The binder covered a mostly β-stranded surface of an outer membrane protein beta-barrel domain-containing protein from Flavobacterium. This surface combined a patch of hydrophobic side chains with a run of acidic ones. Structures and changes in binding were all predicted by computer, and none was measured in the laboratory.

Target sequence: MKKIFFTLLVFGCLSTSITYSQSKKHVYILEYSVGLGTDFIDNASFRGIGFEYRNMIKPNIGVGVGFGYNFFYEEKDYDTYTNGNESFSGKQFRYLHNIPMIVAGDYYFKPNEKINPFVGFGIGGNYIFKRTEMGVFLIDDEAFQFAMRPEVGAIFQAGPNANISFTAKYLIGTDADDIDAVNYFALNIGYVF

Starting design: RRRRIRVRLPDPDDKNKYLRIDIYFDDDGDIKVEVESKGSFFSERLILLLVRIAIRIVKIIFR

Here is the predicted structure of the unmutated complex.
Amino acid sequence: MKKIFFTLLVFGCLSTSITYSQSKKHVYILEYSVGLGTDFIDNASFRGIGFEYRNMIKPNIGVGVGFGYNFFYEEKDYDTYTNGNESFSGKQFRYLHNIPMIVAGDYYFKPNEKINPFVGFGIGGNYIFKRTEMGVFLIDDEAFQFAMRPEVGAIFQAGPNANISFTAKYLIGTDADDIDAVNYFALNIGYVF
Amino acid sequence: RRRRIRVRLPDPDDKNKYLRIDIYFDDDGDIKVEVESKGSFFSERLILLLVRIAIRIVKIIFR
């Protein structure tokens, strides 16, 4: 069992090397992600990671999957909240966790060149966990939302065997249920294997 | 979608003593209340009052 999985992993790595020498078939990207523009939290996020896989069905076309994590945090100033004759005052702490799970397709304009721009679009889901703290009260909301993710970027050949990606992604939530959709802009830098 | 409201009242003199009330709302509209008390004694009437207050405050602040 372990020998079979280890052999397949090693063969996959060798195939990737051979494919890279002639043409890339399997592309893996590990990303650092900066997020911004949610409605729930005004602050930008500097706590984000991502992973993208693409099967290059043609030199110009990749299809695959992507996974991410972006964490947003905000400390809101002391304020008073009123509803009719009732009011409550305090300071809020807001936490937002996002885990997108996306199936995506990309078109690469200049395969095998030093700078390879691309555009893409993905669909999937986003797991959302929101937490709000105010005094002794703590509110947790958890949801899954259908998501779309247009993207644009480029892959740069930084050295003979070193490729770097820069990708702008926009995550669009489309859930019409009781919880507001989460949308945010992500700027990603990644290492391409 | 799941929502949880938590009220946590720590003992100011002992961090190991507290009252925690968890109020869970599920998709079907069912409400579950969990109470955990460590080293503190609270009446059922007080706990029910705190639950009502917590739900009302959430409606004021977070809707």
């Amino acid at each position: 069992m372990k020998k079979i999985f280890f052999t397949l992993l090693v063969f996959g790595c060798l195939s990737t090397s051979i494919t890279y020498s002639q043409s890339k078939k399997h592309v893996y990207i590990l990303e650092y992600s900066v997020g911004l523009g949610t409605d729930f939290i005004d602050n930008a996020s500097f706590r984000g990671i991502g992973f993208e896989y693409r099967n290059m069905i043609k030199p110009n076309i990749g299809v695959g999957v992507g996974f991410g994590y972006n964490f947003f945090y905000e400390e809101k100033d002391y304020d008073t909240y009123t509803n009719g004759n009732e009011s409550f005052s305090g300071k809020q702490f807001r936490y937002l966790h996002n885990i997108p799970m996306i199936v995506a397709g990309d078109y690469y304009f200049k395969p095998n060149e030093k700078i390879n721009p691309f555009v893409g679009f993905g669909i999937g889901g986003n797991y959302i966990f929101k937490r709000t703290e105010m005094g002794v009260f703590l509110i947790d909301d958890e949801a899954f939302q259908f998501a779309m993710r247009p993207e644009v970027g480029a892959i740069f050949q930084a050295g003979p065997n070193a490729n770097i990606s820069f990708t702008a992604k926009y995550l669009i939530g489309t859930d019409a249920d009781d919880i507001d959709a989460v949308n945010y802009f992500a700027l990603n830098i990644g290492y391409v294997f | 979608r799941r929502r949880r409201i938590r009220v946590r009242l720590p003992d100011p003199d002992d961090k190991n003593k507290y009252l925690r009330i968890d109020i869970y709302f599920d998709d079907d509209g069912d409400i579950k209340v969990e109470v955990e008390s460590k080293g503190s004694f609270f009446s059922e009437r007080l706990i029910l009052l705190l639950v009502r207050i917590a739900i009302r405050i959430v409606k004021i602040i977070f809707r």

In the starting design, a 63-residue minibinder, the first strand paired with the target through backbone hydrogen bonds from R2, R4, R6 and R8 to target E142, D140, L138 and V136, respectively. The binder's helix lay against target Y81, F88, F137, I139 and their neighbours. Every substitution was made in the binder, on the best design so far, termed the baseline.

## Variant 1: R2->L/R8->F

R2->L/R8->F ranked lower than the starting design. Both arginines had hydrogen-bonded to the target backbone, and R2 had also formed a salt bridge with target E142. Leucine cannot supply that charge, which may have mattered, but the variant's placement was too uncertain to describe new contacts.

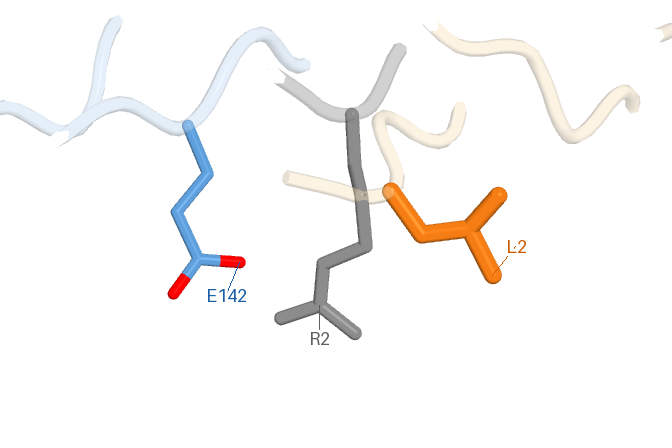
R2->L overlaid on the earlier pose near target E142, with the old side chain gray, the new one orange and target residues blue. Here and below, any dashes link polar atoms that lie close in one sampled model; some don't hold up in repeat predictions, and the text doesn't count them.

## Variant 2: R4->V/A54->K

R4->V/A54->K was predicted to weaken binding. R4 had formed a salt bridge with target D140, despite lying near the like-charged target R131, and helix residue A54 had rested on target F137. No reliable complex emerged. Either removing the strand's charge or crowding a hydrophobic contact with lysine could have been responsible.

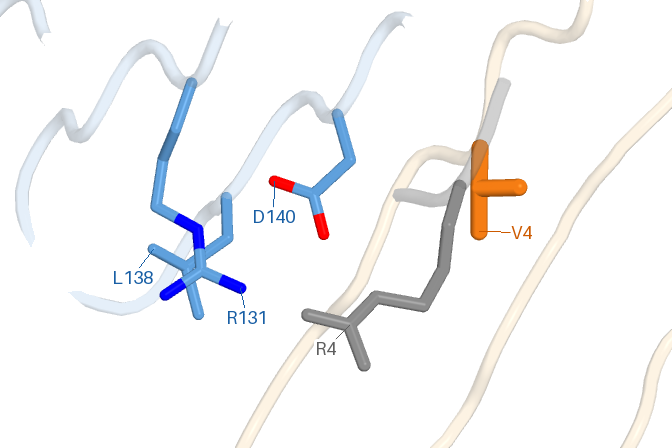
R4->V with target R131, L138 and D140.

## Variant 3: R6->L/I57->M

R6->L/I57->M was inferior by the score. R6 had paired with the backbone of target L138, while I57 had lain against target F88 and F137. Methionine is longer and more flexible than isoleucine and may have fitted those rings poorly, although no dependable pose was available to check this.

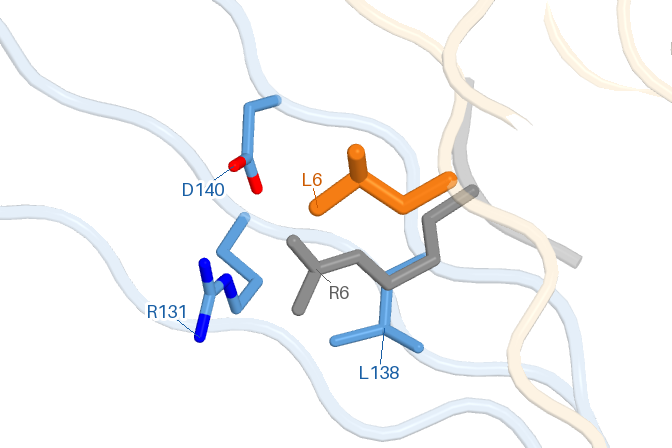
R6->L with target R131, L138 and D140.

## Variant 4: F25->L/I57->V

With F25->L/I57->V, predicted affinity rose, and this variant became the baseline. Position 25, in the second strand, made no persistent target contact as either residue. V57 still met target F88 and F137, suggesting that a shorter branched side chain sufficed, and binder R1 gained contacts with target D141 and D178. The two substitutions' contributions could not be separated.

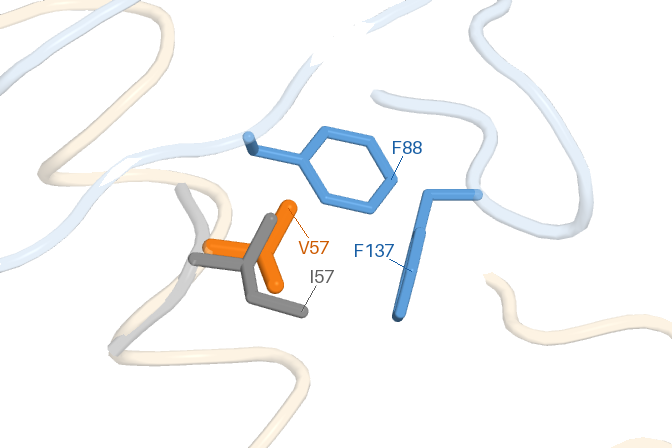
I57->V with target F88 and F137.

## Variant 5: K59->R/F62->N

K59->R/F62->N was predicted to be tolerated, without gain, and was not retained. Helix position 59 only grazed target N83 in either form. N62 exchanged the phenylalanine's contacts with target T132 and I139 for a hydrogen bond to target D141, and binder R63 gained a salt bridge with target D180. The aromatic ring appeared dispensable.

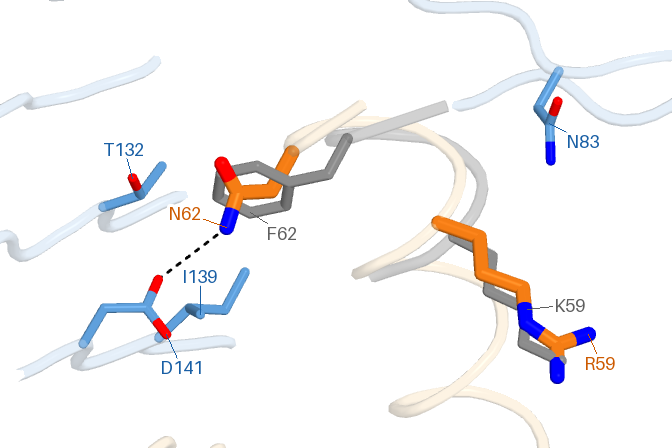
K59->R/F62->N with target N83, T132, I139 and D141.

## Variant 6: F62->A

F62->A ranked higher and was carried forward. Alanine lost the contact with target T132 but kept that with I139, which binder I61 now also reached. Removing the ring may have let the helix end settle against this hydrophobic residue. As the only substitution, it could be credited with the gain.

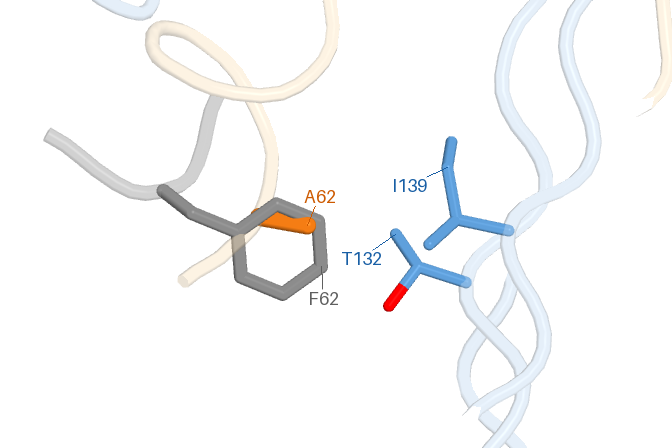
F62->A with target T132 and I139.

## Variant 7: R2->K/R4->E

R2->K/R4->E was predicted to be severely damaging. R2 had paired with the backbone of target E142, and R4 had formed a salt bridge with target D140. The variant could not be placed with confidence. Lysine conserved the charge, whereas glutamate reversed it, making repulsion from D140 a plausible cause.

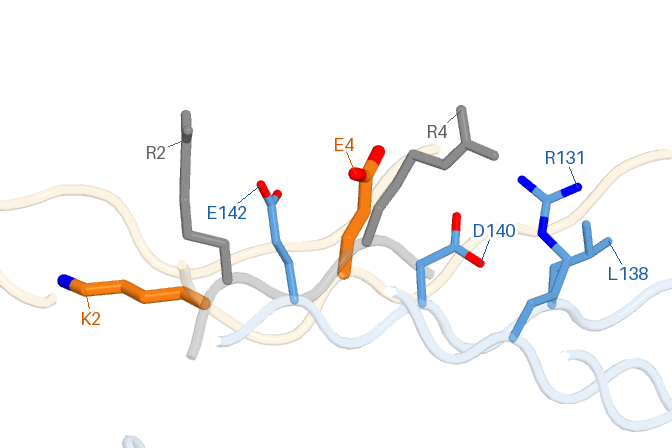
R2->K/R4->E with target R131, L138, D140 and E142.

## Variant 8: L46->A/V58->A

L46->A/V58->A was superior by the score and replaced the baseline. Helix position 46 had no lasting target contact before or after. A58 preserved the valine's contact with target I139, while binder I5 gained a contact with I139 and binder A62 with target T132. Less bulk may again have allowed a closer fit, although neither substitution was tested alone.

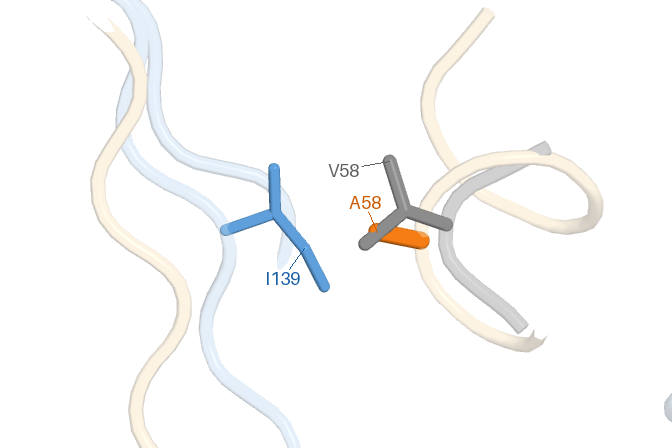
V58->A with target I139.

## Variant 9: R1->G/R2->L

Predicted affinity fell with R1->G/R2->L. The N-terminal R1 had touched target D141, D177 and D178, forming a salt bridge with D141; glycine kept only a backbone hydrogen bond to D177. L2 maintained strand pairing with target E142 but lost the salt bridge. Backbone pairing apparently could not compensate for the missing charges.

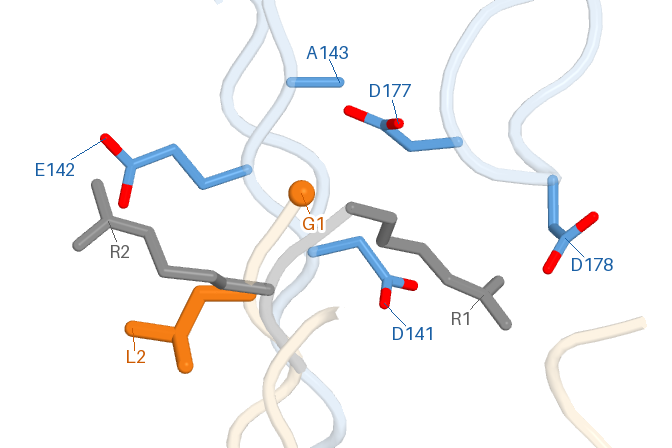
R1->G/R2->L with target D141, E142, D177 and D178.

## Variant 10: A54->L/V57->M

A54->L/V57->M ranked far below the baseline. Both larger side chains still touched target F137, and M57 also touched target F88. However, binder R8 lost its backbone bond to target V136, and binder I60 its contact with target S87. Added bulk under the helix probably disturbed the neighbouring interface.

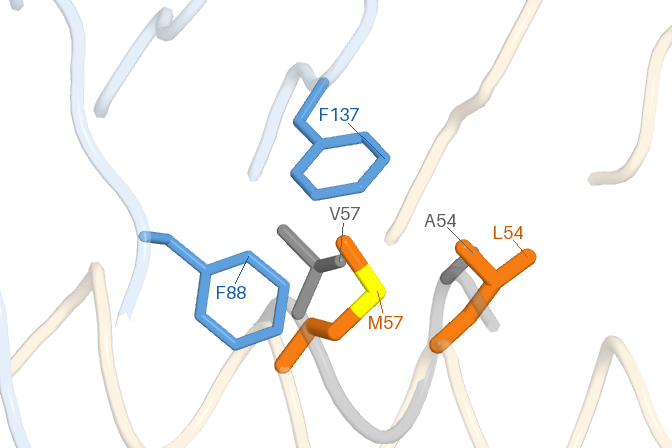
A54->L/V57->M with target F88 and F137.

## Variant 11: L9->Y/I60->E

L9->Y/I60->E was predicted to weaken binding greatly. Y9 lost the leucine's contact with target V136. I60 had spanned target Y81, T82, N83, E86, S87 and F88, whereas glutamate reached only F88 and N83, hydrogen-bonding to the latter. Binder R4 also lost its salt bridge with target D140. The new hydrogen bond seemed a poor exchange for broad packing.

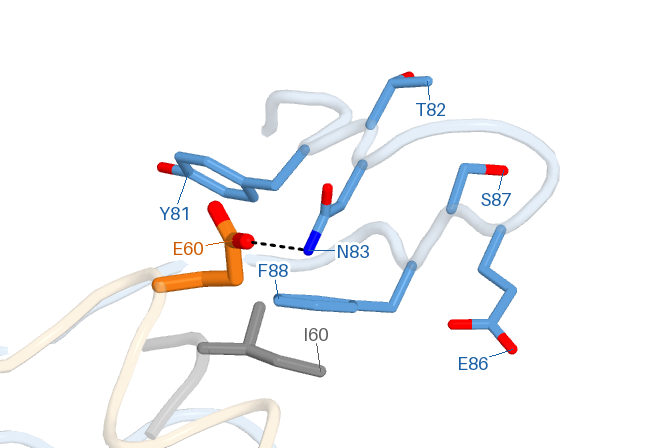
I60->E with target Y81, T82, N83, E86, S87 and F88.

## Variant 12: I31->T/S40->L

I31->T/S40->L was predicted to be advantageous and became the baseline. Neither position 31, in the third strand, nor position 40, in a loop, contacted the target consistently before or after substitution. The contacts therefore did not explain the gain.

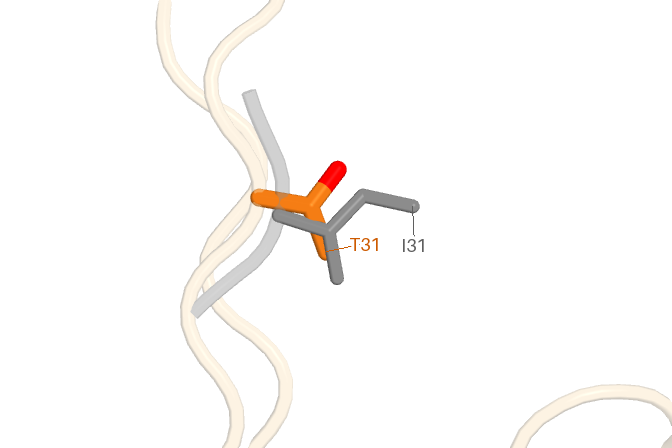
I31->T, with no target residue close enough to be drawn.

## Variant 13: R3->K/A54->T

R3->K/A54->T was markedly inferior by the score. R3 had lain against target I139 and formed a salt bridge with target D141, whereas lysine merely brushed this region. T54 still touched target F137, but binder R1 lost contacts with D141 and D177. Charge alone may have been insufficient at position 3, or threonine too large at 54.

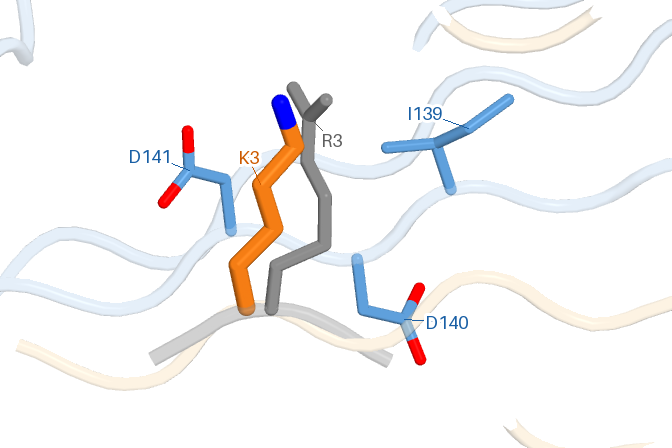
R3->K with target I139, D140 and D141.

## Variant 14: R8->N

R8->N left the ranking essentially unchanged and was not kept. Asparagine made the same backbone hydrogen bond to target V136 as arginine. This position evidently contributed through its main chain and did not require a positive charge.

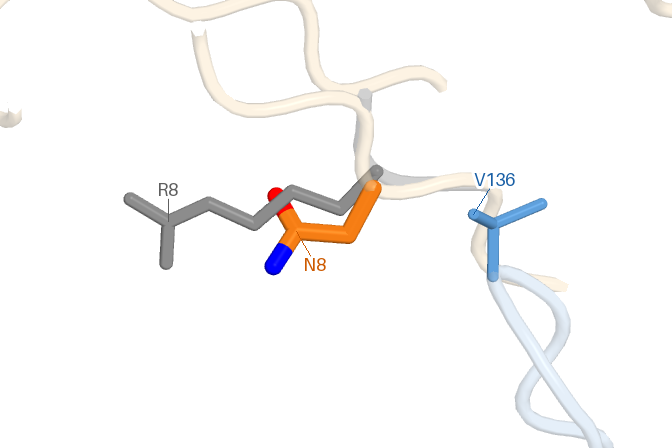
R8->N with target V136.

## Variant 15: R3->F/R6->H

Predicted affinity fell sharply with R3->F/R6->H. F3 touched target I139 and D141 but could not form the salt bridge. H6 kept the backbone bond to target L138, packed against it and added a hydrogen bond to target D140. These gains apparently did not offset the lost charges and the contacts that binder R1 again lost with D141 and D177.

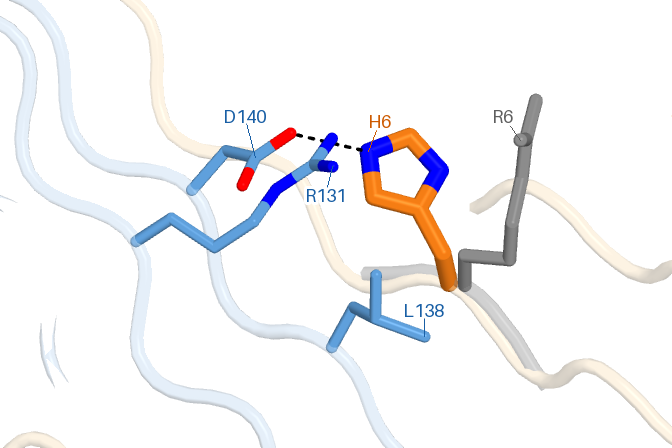
R6->H with target R131, L138 and D140.

## Variant 16: R1->K/R3->H

R1->K/R3->H ranked much lower than the baseline. K1 formed a salt bridge with target D177 but gave up the arginine's contacts with target D141 and D178. H3 replaced its salt bridge to D141 with a hydrogen bond and no longer touched target I139. Arginine's reach and its capacity for several hydrogen bonds probably suited this acidic region better.

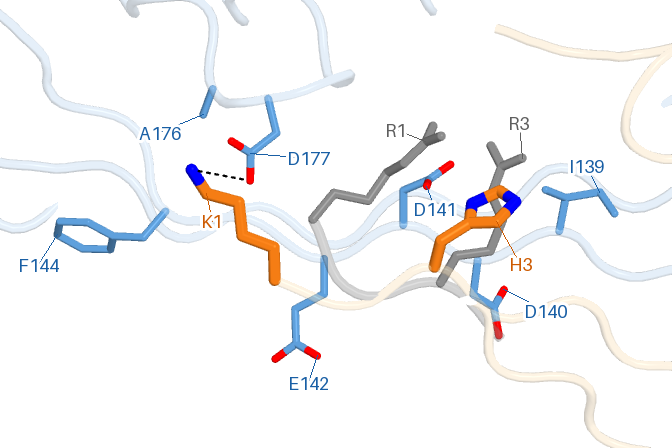
R1->K/R3->H with target I139, D141 and D177.

## What the predictions favored

Variant 12 was the best design overall, carrying F25->L/I31->T/S40->L/L46->A/I57->V/V58->A/F62->A. It ranked far above the starting design, and its interface was predicted with confidence.

Final design: RRRRIRVRLPDPDDKNKYLRIDIYLDDDGDTKVEVESKGLFFSERAILLLVRIAIRVAKIIAR

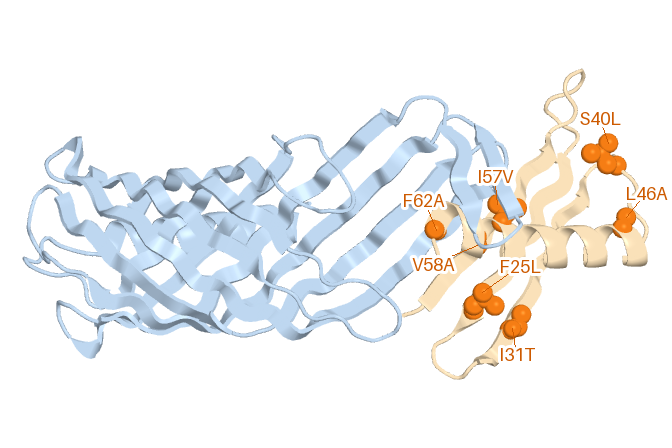
The final complex, with the target pale blue, the binder pale orange and side chains differing from the start shown as orange spheres.

The predictions favored a binder strand paired along target V136 to E142, with arginines at positions 1 to 4 facing the acidic D140, D141, E142, D177 and D178. Every variant altering these arginines ranked lower, even with lysine, although each carried two substitutions. Both variants replacing R6 also ranked lower, whereas position 8 accepted asparagine.

On the helix, the predictions favored compact hydrophobic residues: A54 and V57 against target F137 and F88, and A58 and A62 against target I139. Only the benefit of A62 was isolated. Larger aliphatic side chains completed the interface, with I5 on target I139, V7 on F137, L9 on V136, I60 across the surface around Y81 and E86, and I61 on F88, M134 and I139. The changes to avoid, as judged from paired substitutions, were added bulk at 54, methionine at 57, glutamate at 4 or 60, tyrosine at 9 and loss of the N-terminal arginines.